The binder covered a stretch of β-sheet and its bordering loops on a bacterial pyridoxamine 5'-phosphate oxidase N-terminal domain-containing protein. This surface mixed nonpolar side chains and glycines with polar and charged residues.

Target sequence: MTALDPAARELLEKAEFVAIVTQGPDGPHLVGNWCDYARRIGIDDERIVFPAGHYERTEENLKRDSRIQLMAASRAVRGSRGPGQGGVIHGKGSVQVEGELAARAKAVFPWARGALVIEVERCEMQL

The binder was a helical miniprotein of 86 residues, which began as: SEGESNLSEEELRQTGQMMVKAFADLANGKDIEAQVKAILKRLSKQEQKALRALVEFFKTGKFDPNYILDVHDLLVRFFPFMGLFQ

Co-folded model of the target and the binder:
């Protein structure tokens, strides 16, 4: 069983926006990214990588509490009740400014200071 | 489209900034009812439903799955103006 199941992979292939939630000291913190960026860097069965431009607070949150959630949706993905699917991908996140994954992100996106790396743990389809 | 309010680029930015402030205040335990009402006035009925679902998620941790597509559309539209992209 792969952590990134087929439905979640299809969402990442077809969705436009991904909402990214980390746990801050004052409550949840929301940032965003584009699924196209992750697709261009490459998505595997257990890891999703986004380019990190800023993400300073996201990085601070992840150092304290590595839990991270991604939320995406697409009308082009079929859910259990017809056209349209959404889901939450749960994992452990980090912002890596050095190393191979950071280098991979910077090679595709020269403006990036590093990579937001999600080690996928489970996926929850919502529709 | 039917599900989108007709906002200029400046209005999108203003509304996105209102959303950021409301969510920051909510995270600090403040009552945001007046801020939410002001944002809702700028939104279509479909967008209003999405914002209410998102606010409820932040308040309770529970997300109504019937609105996940609507919330996605709302975020795609306004998130670039909320100053938190990337």
């Amino acid at each position: 069983m792969t952590a990134l199941d087929p439905a979640a992979r299809e969402l990442l292939e077809k969705a436009e926006f991904v909402a990214i939630v980390t746990q801050g000291p004052d409550g949840p913190h929301l940032v965003g990214n584009w699924c196209d960026y992750a697709r261009r860097i490459g998505i595997d069965d257990e890891r999703i990588v986004f380019p990190a431009g800023h993400y300073e607070r996201t990085e601070e949150n992840l150092k304290r509490d590595s839990r991270i959630q991604l939320m995406a949706a697409s009308r082009a993905v079929r859910g259990s009740r017809g056209p349209g699917q959404g889901g939450v991908i749960h994992g452990k996140g980090s912002v890596q400014v050095e190393g191979e994954l950071a280098a991979r992100a910077k090679a595709v996106f020269p403006w990036a200071r590093g990579a937001l790396v999600i080690e996928v743990e489970r996926c929850e389809m919502q529709l | 489209s039917e599900g989108e309010s007709n906002l200029s680029e400046e209005e999108l930015r203003q509304t996105g900034q209102m959303m950021v402030k409301a969510f920051a205040d909510l995270a600090n335990g403040k009552d945001i009812e007046a801020q939410v009402k002001a944002i809702l006035k700028r939104l279509s009925k479909q967008e209003q439903k999405a914002l209410r679902a998102l606010v409820e998620f932040f308040k309770t941790g529970k997300f109504d799955p019937n609105y996940i597509l609507d919330v996605h559309d709302l975020l795609v539209r306004f998130f670039p103006f909320m100053g938190l992209f990337q």

All structures and outcomes described here were computed from modelled complexes, and none was measured. Each mutant carried one swap in the binder and was compared with the best design so far, from which it was made.

## Mutant 1: L69Q

In the binder's fourth helix, L69 lay against target residues S74, R75, G84 and L127. Carrying L69Q, the binder was predicted to attach far less firmly, and leucine stayed. The mutant could not be placed reliably on the target, so its contacts were unknown. Glutamine is close to leucine in size, which suggested that its polar amide was unwelcome here.

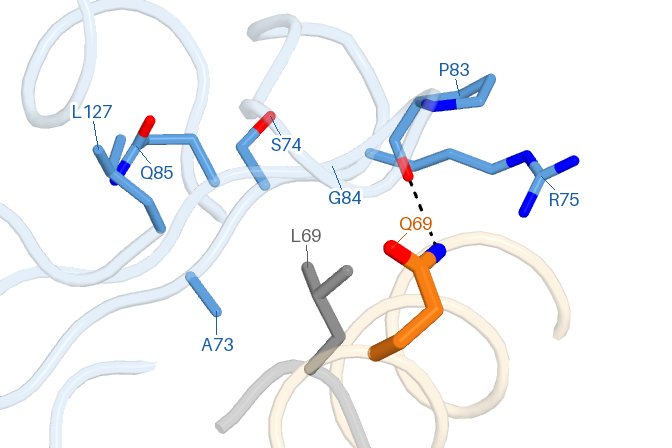
L69Q, with the old side chain in gray, the new one in orange, and target residues including S74, R75, G84 and L127 in blue. Throughout, dashed lines are the polar contacts of just the one model drawn; the text follows the consensus of the predictions, so the two can differ.

## Mutant 2: H72L

One turn along, binder H72 touched target F17 and A73 and hydrogen-bonded to the A73 backbone. When it came to H72L, predicted binding got worse, and the swap was dropped. No dependable model of the complex emerged. Leucine has neither a flat ring nor a side-chain hydrogen-bonding group, and either lack could have mattered.

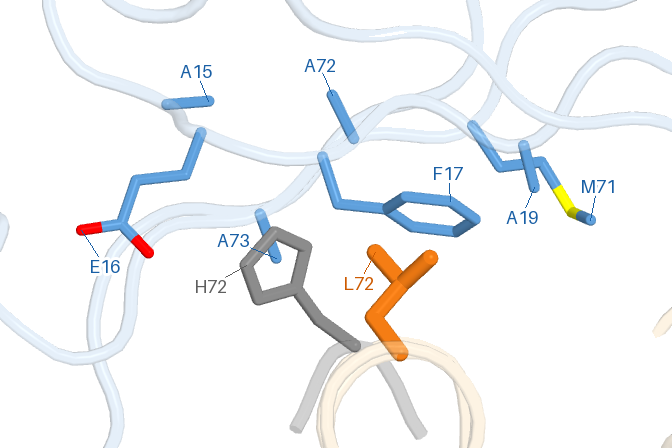
H72L near target F17, M71 and A73.

## Mutant 3: A24D

A24, in the binder's first helix, had no consistent contact with the target. The predicted effect of A24D on affinity was beneficial, and this mutant became the best design so far. The aspartate formed a salt bridge with target R57, while binder A27 settled against target H29. A longer, polar side chain may have helped seat this helix, though the swap did not separate charge from reach.

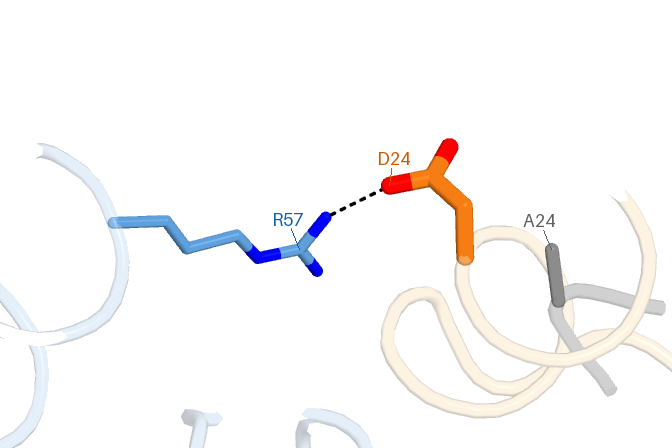
A24D beside target R57.

## Mutant 4: Q86L

The binder's terminal residue, Q86, only grazed target V31, H54 and Y55. With Q86L, the binder was expected to hold about as firmly, and glutamine was retained. Leucine made a backbone-to-backbone hydrogen bond with target Y55, while binder F58 lost touch with target V21. Such a bond needs no particular side chain, so leucine itself may have added little.

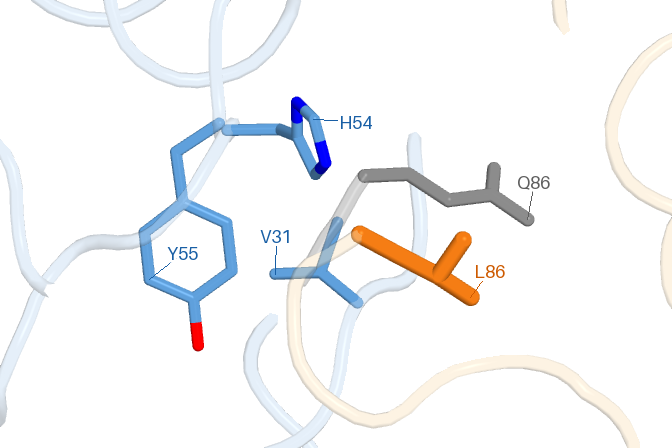
Q86L with target V31, H54 and Y55.

## Mutant 5: A27E

Binder A27, in the first helix, rested on target H29. As for A27E, modelled binding stayed about where it was, and the swap was set aside. Glutamate kept that contact and added a hydrogen bond to H29 and a salt bridge to target R57, while binder N66 bonded to target R81. However, binder N28 lost its hydrogen bond to R57, and binder F58 left target V21. Gains and losses may have cancelled.

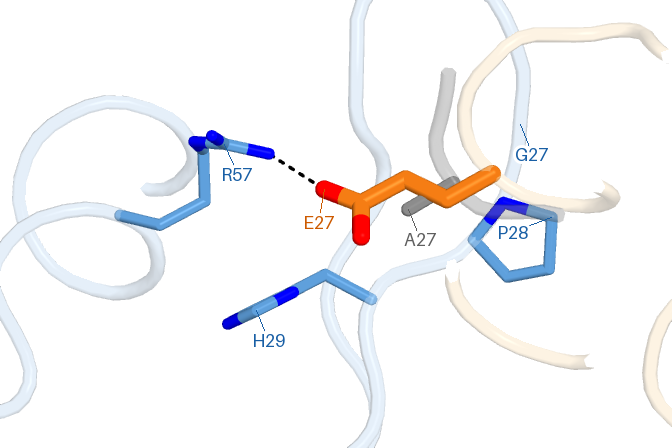
A27E with target G27, P28, H29 and R57.

## Mutant 6: L69D

Binder L69 still sat among target S74, R75, G84 and L127. The computed effect of L69D on affinity was strongly detrimental, so leucine remained. As with glutamine, no trustworthy bound arrangement was found. Burying a carboxylate or an amide means stripping away its water, and the two results together suggested that this site needed a nonpolar side chain.

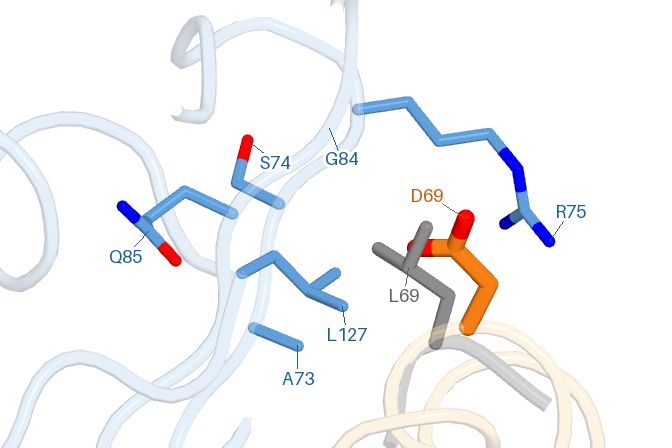
L69D, laid onto the earlier design's pose, near target S74, R75, G84 and L127.

## Mutant 7: H72D

Binder H72 leaned on target F17 and A73, with a hydrogen bond to the latter's backbone. Carrying H72D, the binder was predicted to attach less firmly, and histidine was kept. Aspartate touched A73 but lost both F17 and the hydrogen bond. Elsewhere, binder F85 met F17, and binder I68 parted from target Q126. Since leucine had also fared worse, the histidine ring probably offered a fit that neither replacement could supply.

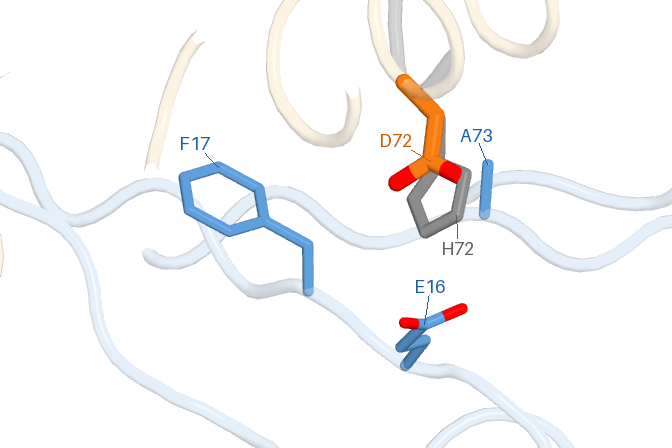
H72D with target E16, F17 and A73.

## Mutant 8: F58L

F58, in the binder's third helix, covered the nonpolar patch of target V21, P28 and L30. When it came to F58L, predicted binding got far better, and the swap joined A24D in the best design so far.

Leucine touched the same residues, and the new contacts appeared around it. Binder L26 reached target P28, binder A27 made a backbone hydrogen bond with target G27, and binder F57 met target Q69, although binder F79 lost target G32. The smaller side chain probably let the first and third helices settle closer while still covering the patch.

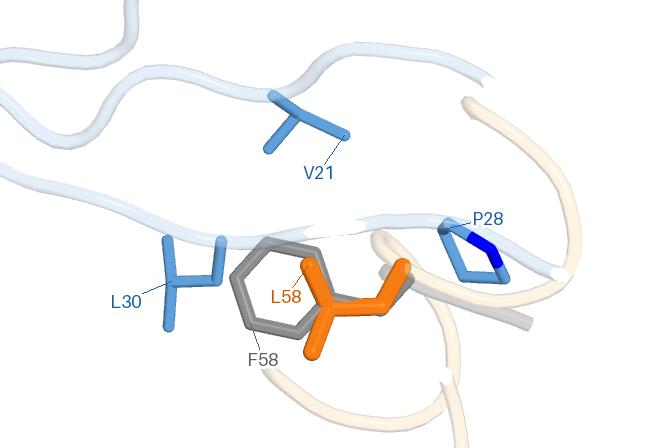
F58L with target V21, P28 and L30.

## Mutant 9: F23D

From the first helix, binder F23 pressed against target L30. The predicted effect of F23D on affinity was severely detrimental, and the swap was discarded. Aspartate only brushed target H29 and L30. Binder L26, A27 and N28 lost their respective links to target P28, G27 and R57, although binder F57 gained target V21. Replacing a large nonpolar ring with a short charged group probably unseated this end of the helix.

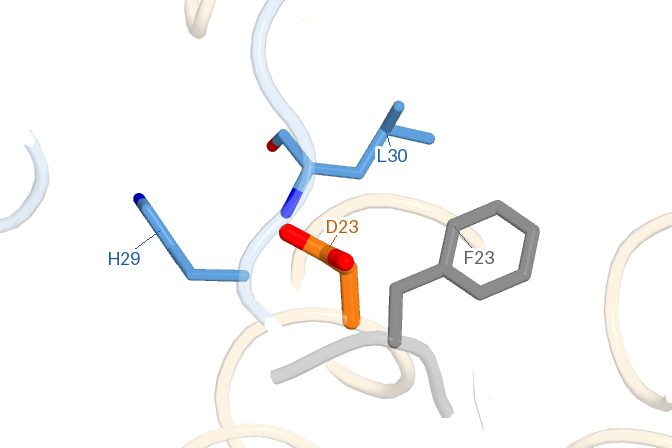
F23D beside target H29 and L30.

## Mutant 10: I68L

I68, in the binder's fourth helix, spanned target M71, G86, G87, Q126 and L127. With I68L, the binder was expected to attach with about equal firmness, and isoleucine stayed. Leucine kept M71 and the glycines but gave up Q126 and L127, suggesting that this position's contacts with the target's tail contributed little.

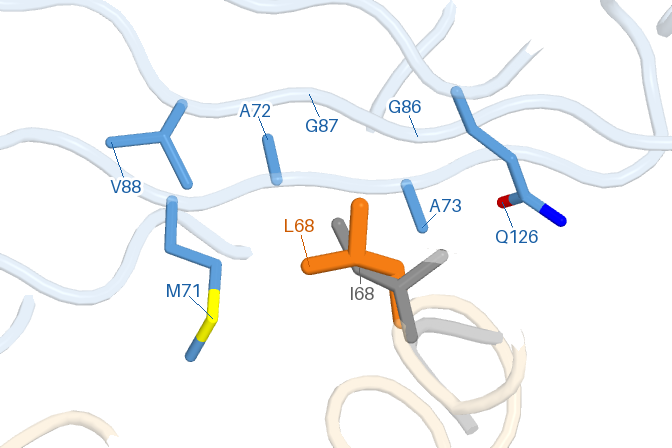
I68L near target M71, G86, G87 and Q126.

## Mutant 11: Q86L

In the design carrying F58L, terminal binder residue Q86 touched target H54 and made backbone hydrogen bonds with target G53 and H54. As for Q86L in this setting, predicted binding hardly moved, and the swap was again left out. Leucine kept the H54 bond and reached target N33, Y37 and W111. Meanwhile binder L58 lost target P28, and binder L84 lost target L30 and a backbone bond to target G32. The tail seemed to trade one set of contacts for another.

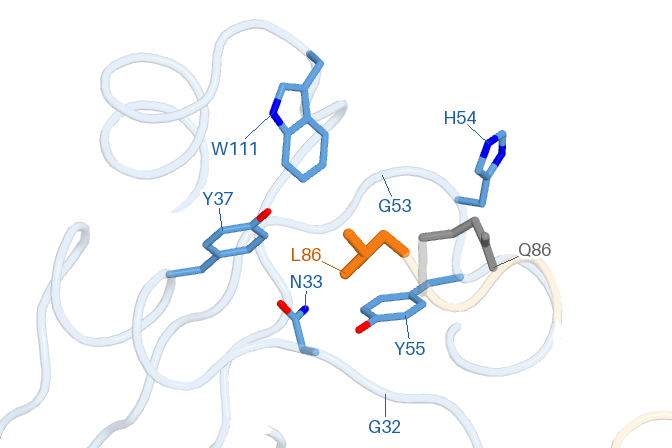
Q86L near target N33, Y37, H54 and W111.

## Mutant 12: P65H

P65, in the loop before the binder's fourth helix, touched target Q126. Essentially no effect on affinity was predicted for P65H, so proline remained. Histidine contacted target E124 and Q126, with a backbone hydrogen bond to the latter, while binder Q86 lost its backbone bond to target H54. Polar contacts compete with water, which may explain why the additions brought no clear gain.

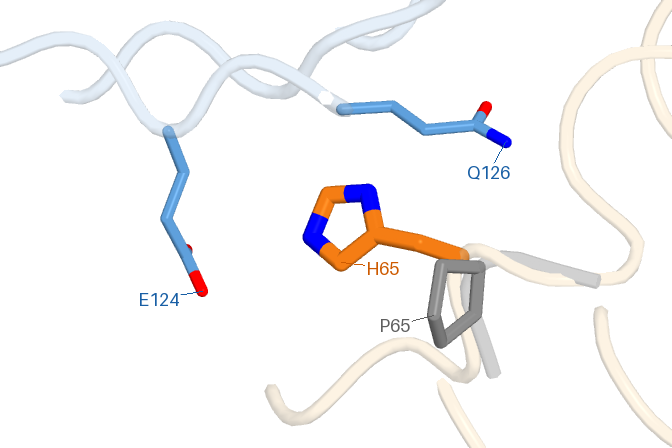
P65H with target E124 and Q126.

## Mutant 13: I68A

Binder I68 still lay across target M71, G86, G87, Q126 and L127. Carrying I68A, the binder was predicted to hold about as firmly, and the swap was not adopted. Alanine reached only G86. Binder H72 also lost its hydrogen bond to target A73, and binder L84 left target L30 and V31. The contacts did not explain why so much could be shed at so little cost.

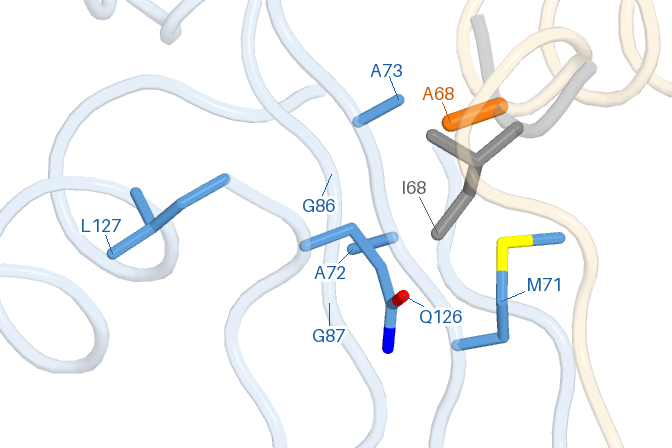
I68A near target M71, G86, G87, Q126 and L127.

## Mutant 14: F63I

F63, in the loop between the binder's third and fourth helices, rested on target M71. When it came to F63I, modelled binding got better, and the swap was carried forward with A24D and F58L. Isoleucine kept M71 and added target Q126, although binder F57 lost target Q69 and binder Q86 lost its backbone bond to target H54. An aliphatic side chain may have fitted between M71 and Q126 more easily than a rigid ring.

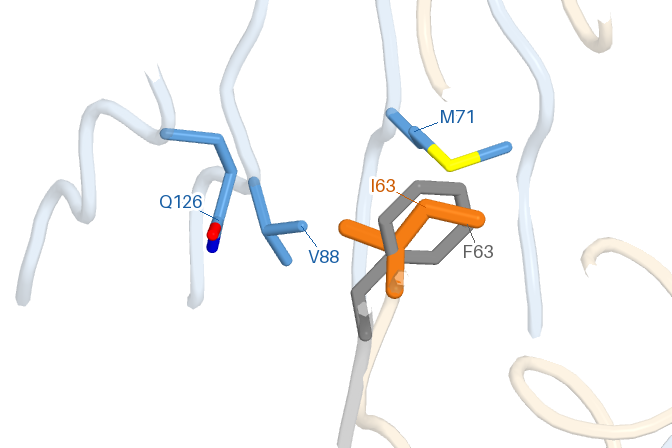
F63I with target M71, V88 and Q126.

## Mutant 15: L84W

In the binder's tail, L84 lay along target L30 and V31. Little effect on affinity was expected from L84W, and leucine was retained. Tryptophan kept both contacts and extended to target F17 and G32, while binder L54 met L30. The site apparently had room for a large ring without rewarding the extra coverage.

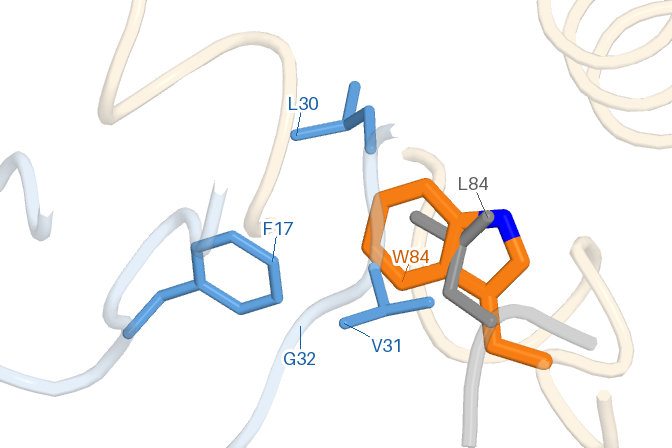
L84W with target F17, L30, V31 and G32.

## Mutant 16: D24Y

Binder D24, in the first helix, was salt-bridged to target R57. With D24Y, the binder was predicted to attach with much the same firmness, and aspartate stayed. Tyrosine made only glancing contact with R57, so the salt bridge appeared dispensable. The earlier gain over alanine may have come from a larger side chain with a polar end, though the contacts left this unsettled.

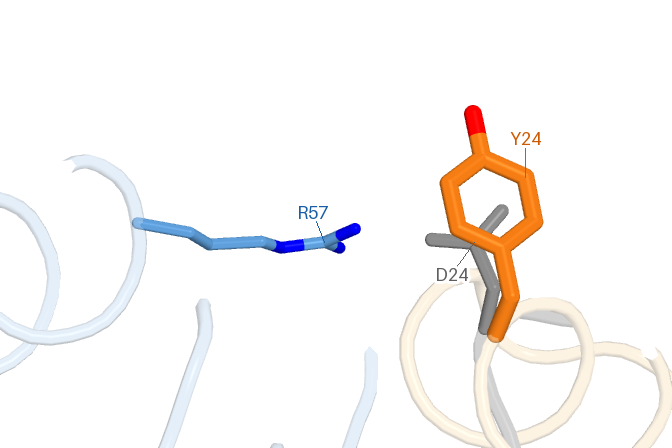
D24Y beside target R57.

## Mutant 17: I63M

The binder's loop residue I63 touched target M71 and Q126. As for I63M, computed binding stayed about level, and isoleucine was kept. Methionine held both contacts and added a backbone hydrogen bond to Q126. Binder F57 and G61 engaged target Q69 and binder V71 met M71, but binder I68 and L69 lost target Q126 and A73, respectively. Either aliphatic side chain seemed to suit the site.

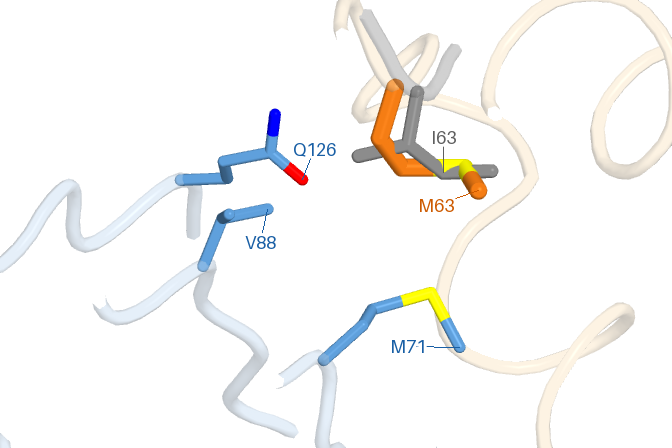
I63M with target M71, V88 and Q126.

## Mutant 18: F85L

F85, in the binder's tail, spread over target G32, N33, W34 and Y55. No appreciable effect on affinity was predicted for F85L, and phenylalanine remained. Leucine retained only W34, while binder Q86 gained a backbone hydrogen bond with target G53. Nonpolar contact with W34 may have sufficed, or the new bond may have offset the losses.

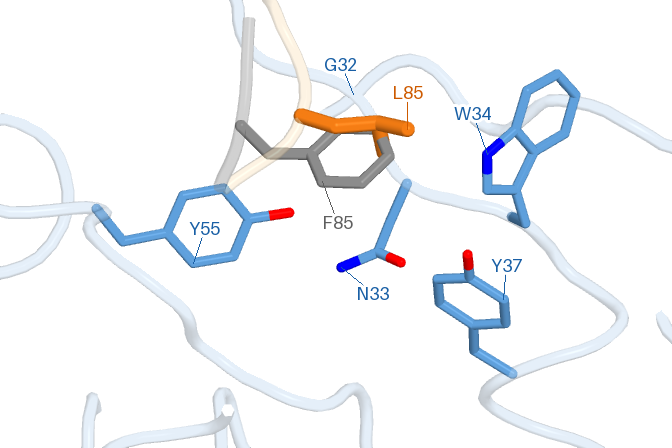
F85L near target G32, N33, W34 and Y55.

## Mutant 19: V71W

V71, in the binder's fourth helix, just reached target M71. Carrying V71W, the binder was predicted to attach far less firmly, and the swap was rejected. Tryptophan lay against M71, and binder H72 gained target A72, but binder F57 lost target M71 and V88, and binder I63 also lost M71. The bulky ring probably crowded out neighbours that had covered this patch better.

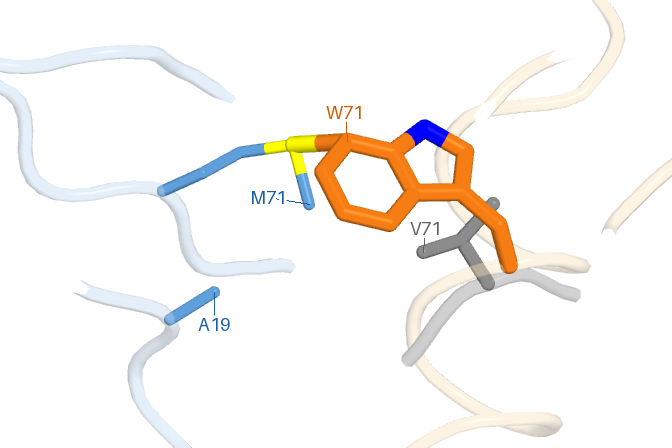
V71W beside target A19 and M71.

## What the target wanted from a binder

The best design overall carried A24D, F58L and F63I, and was predicted to bind far better than the starting design.

Final sequence: SEGESNLSEEELRQTGQMMVKAFDDLANGKDIEAQVKAILKRLSKQEQKALRALVEFLKTGKIDPNYILDVHDLLVRFFPFMGLFQ

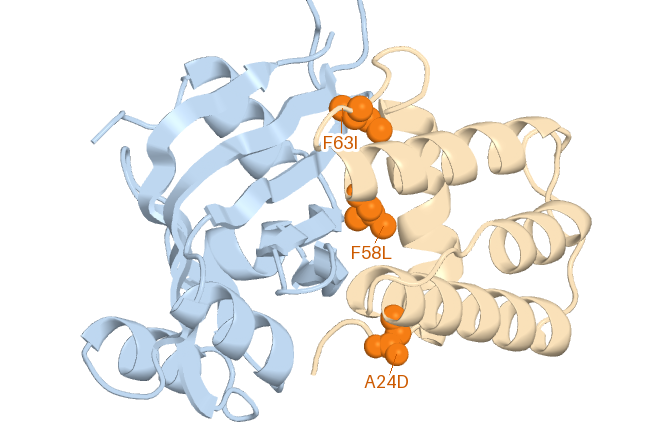
The whole final complex, with the target in pale blue, the binder in pale orange, and the side chains changed by A24D, F58L and F63I as orange spheres.

The predictions favored nonpolar side chains sized to fit the sheet. Over target V21, P28 and L30, leucine at binder position 58 did far better than phenylalanine, while binder F23, beside L30, was far preferable to aspartate. At target M71, isoleucine at binder position 63 improved on phenylalanine, and methionine served about as well. In the fourth helix, the favored residues were binder L69, against target S74, R75, G84 and L127, and binder H72, against target F17 and A73. Near target R57, aspartate at binder position 24 improved on alanine, although tyrosine roughly matched it.

The changes to avoid, by these predictions, were a polar or acidic residue at binder position 69, aspartate at 23, leucine or aspartate at 72, and a bulky ring at 71. Binder positions 27, 65, 68, 84, 85 and 86 tolerated the swaps tried without clear gain. Extra contacts at a swapped residue were thus a poor guide to predicted affinity, which seemed to depend more on whether a side chain suited its patch and left its neighbours room to reach the target.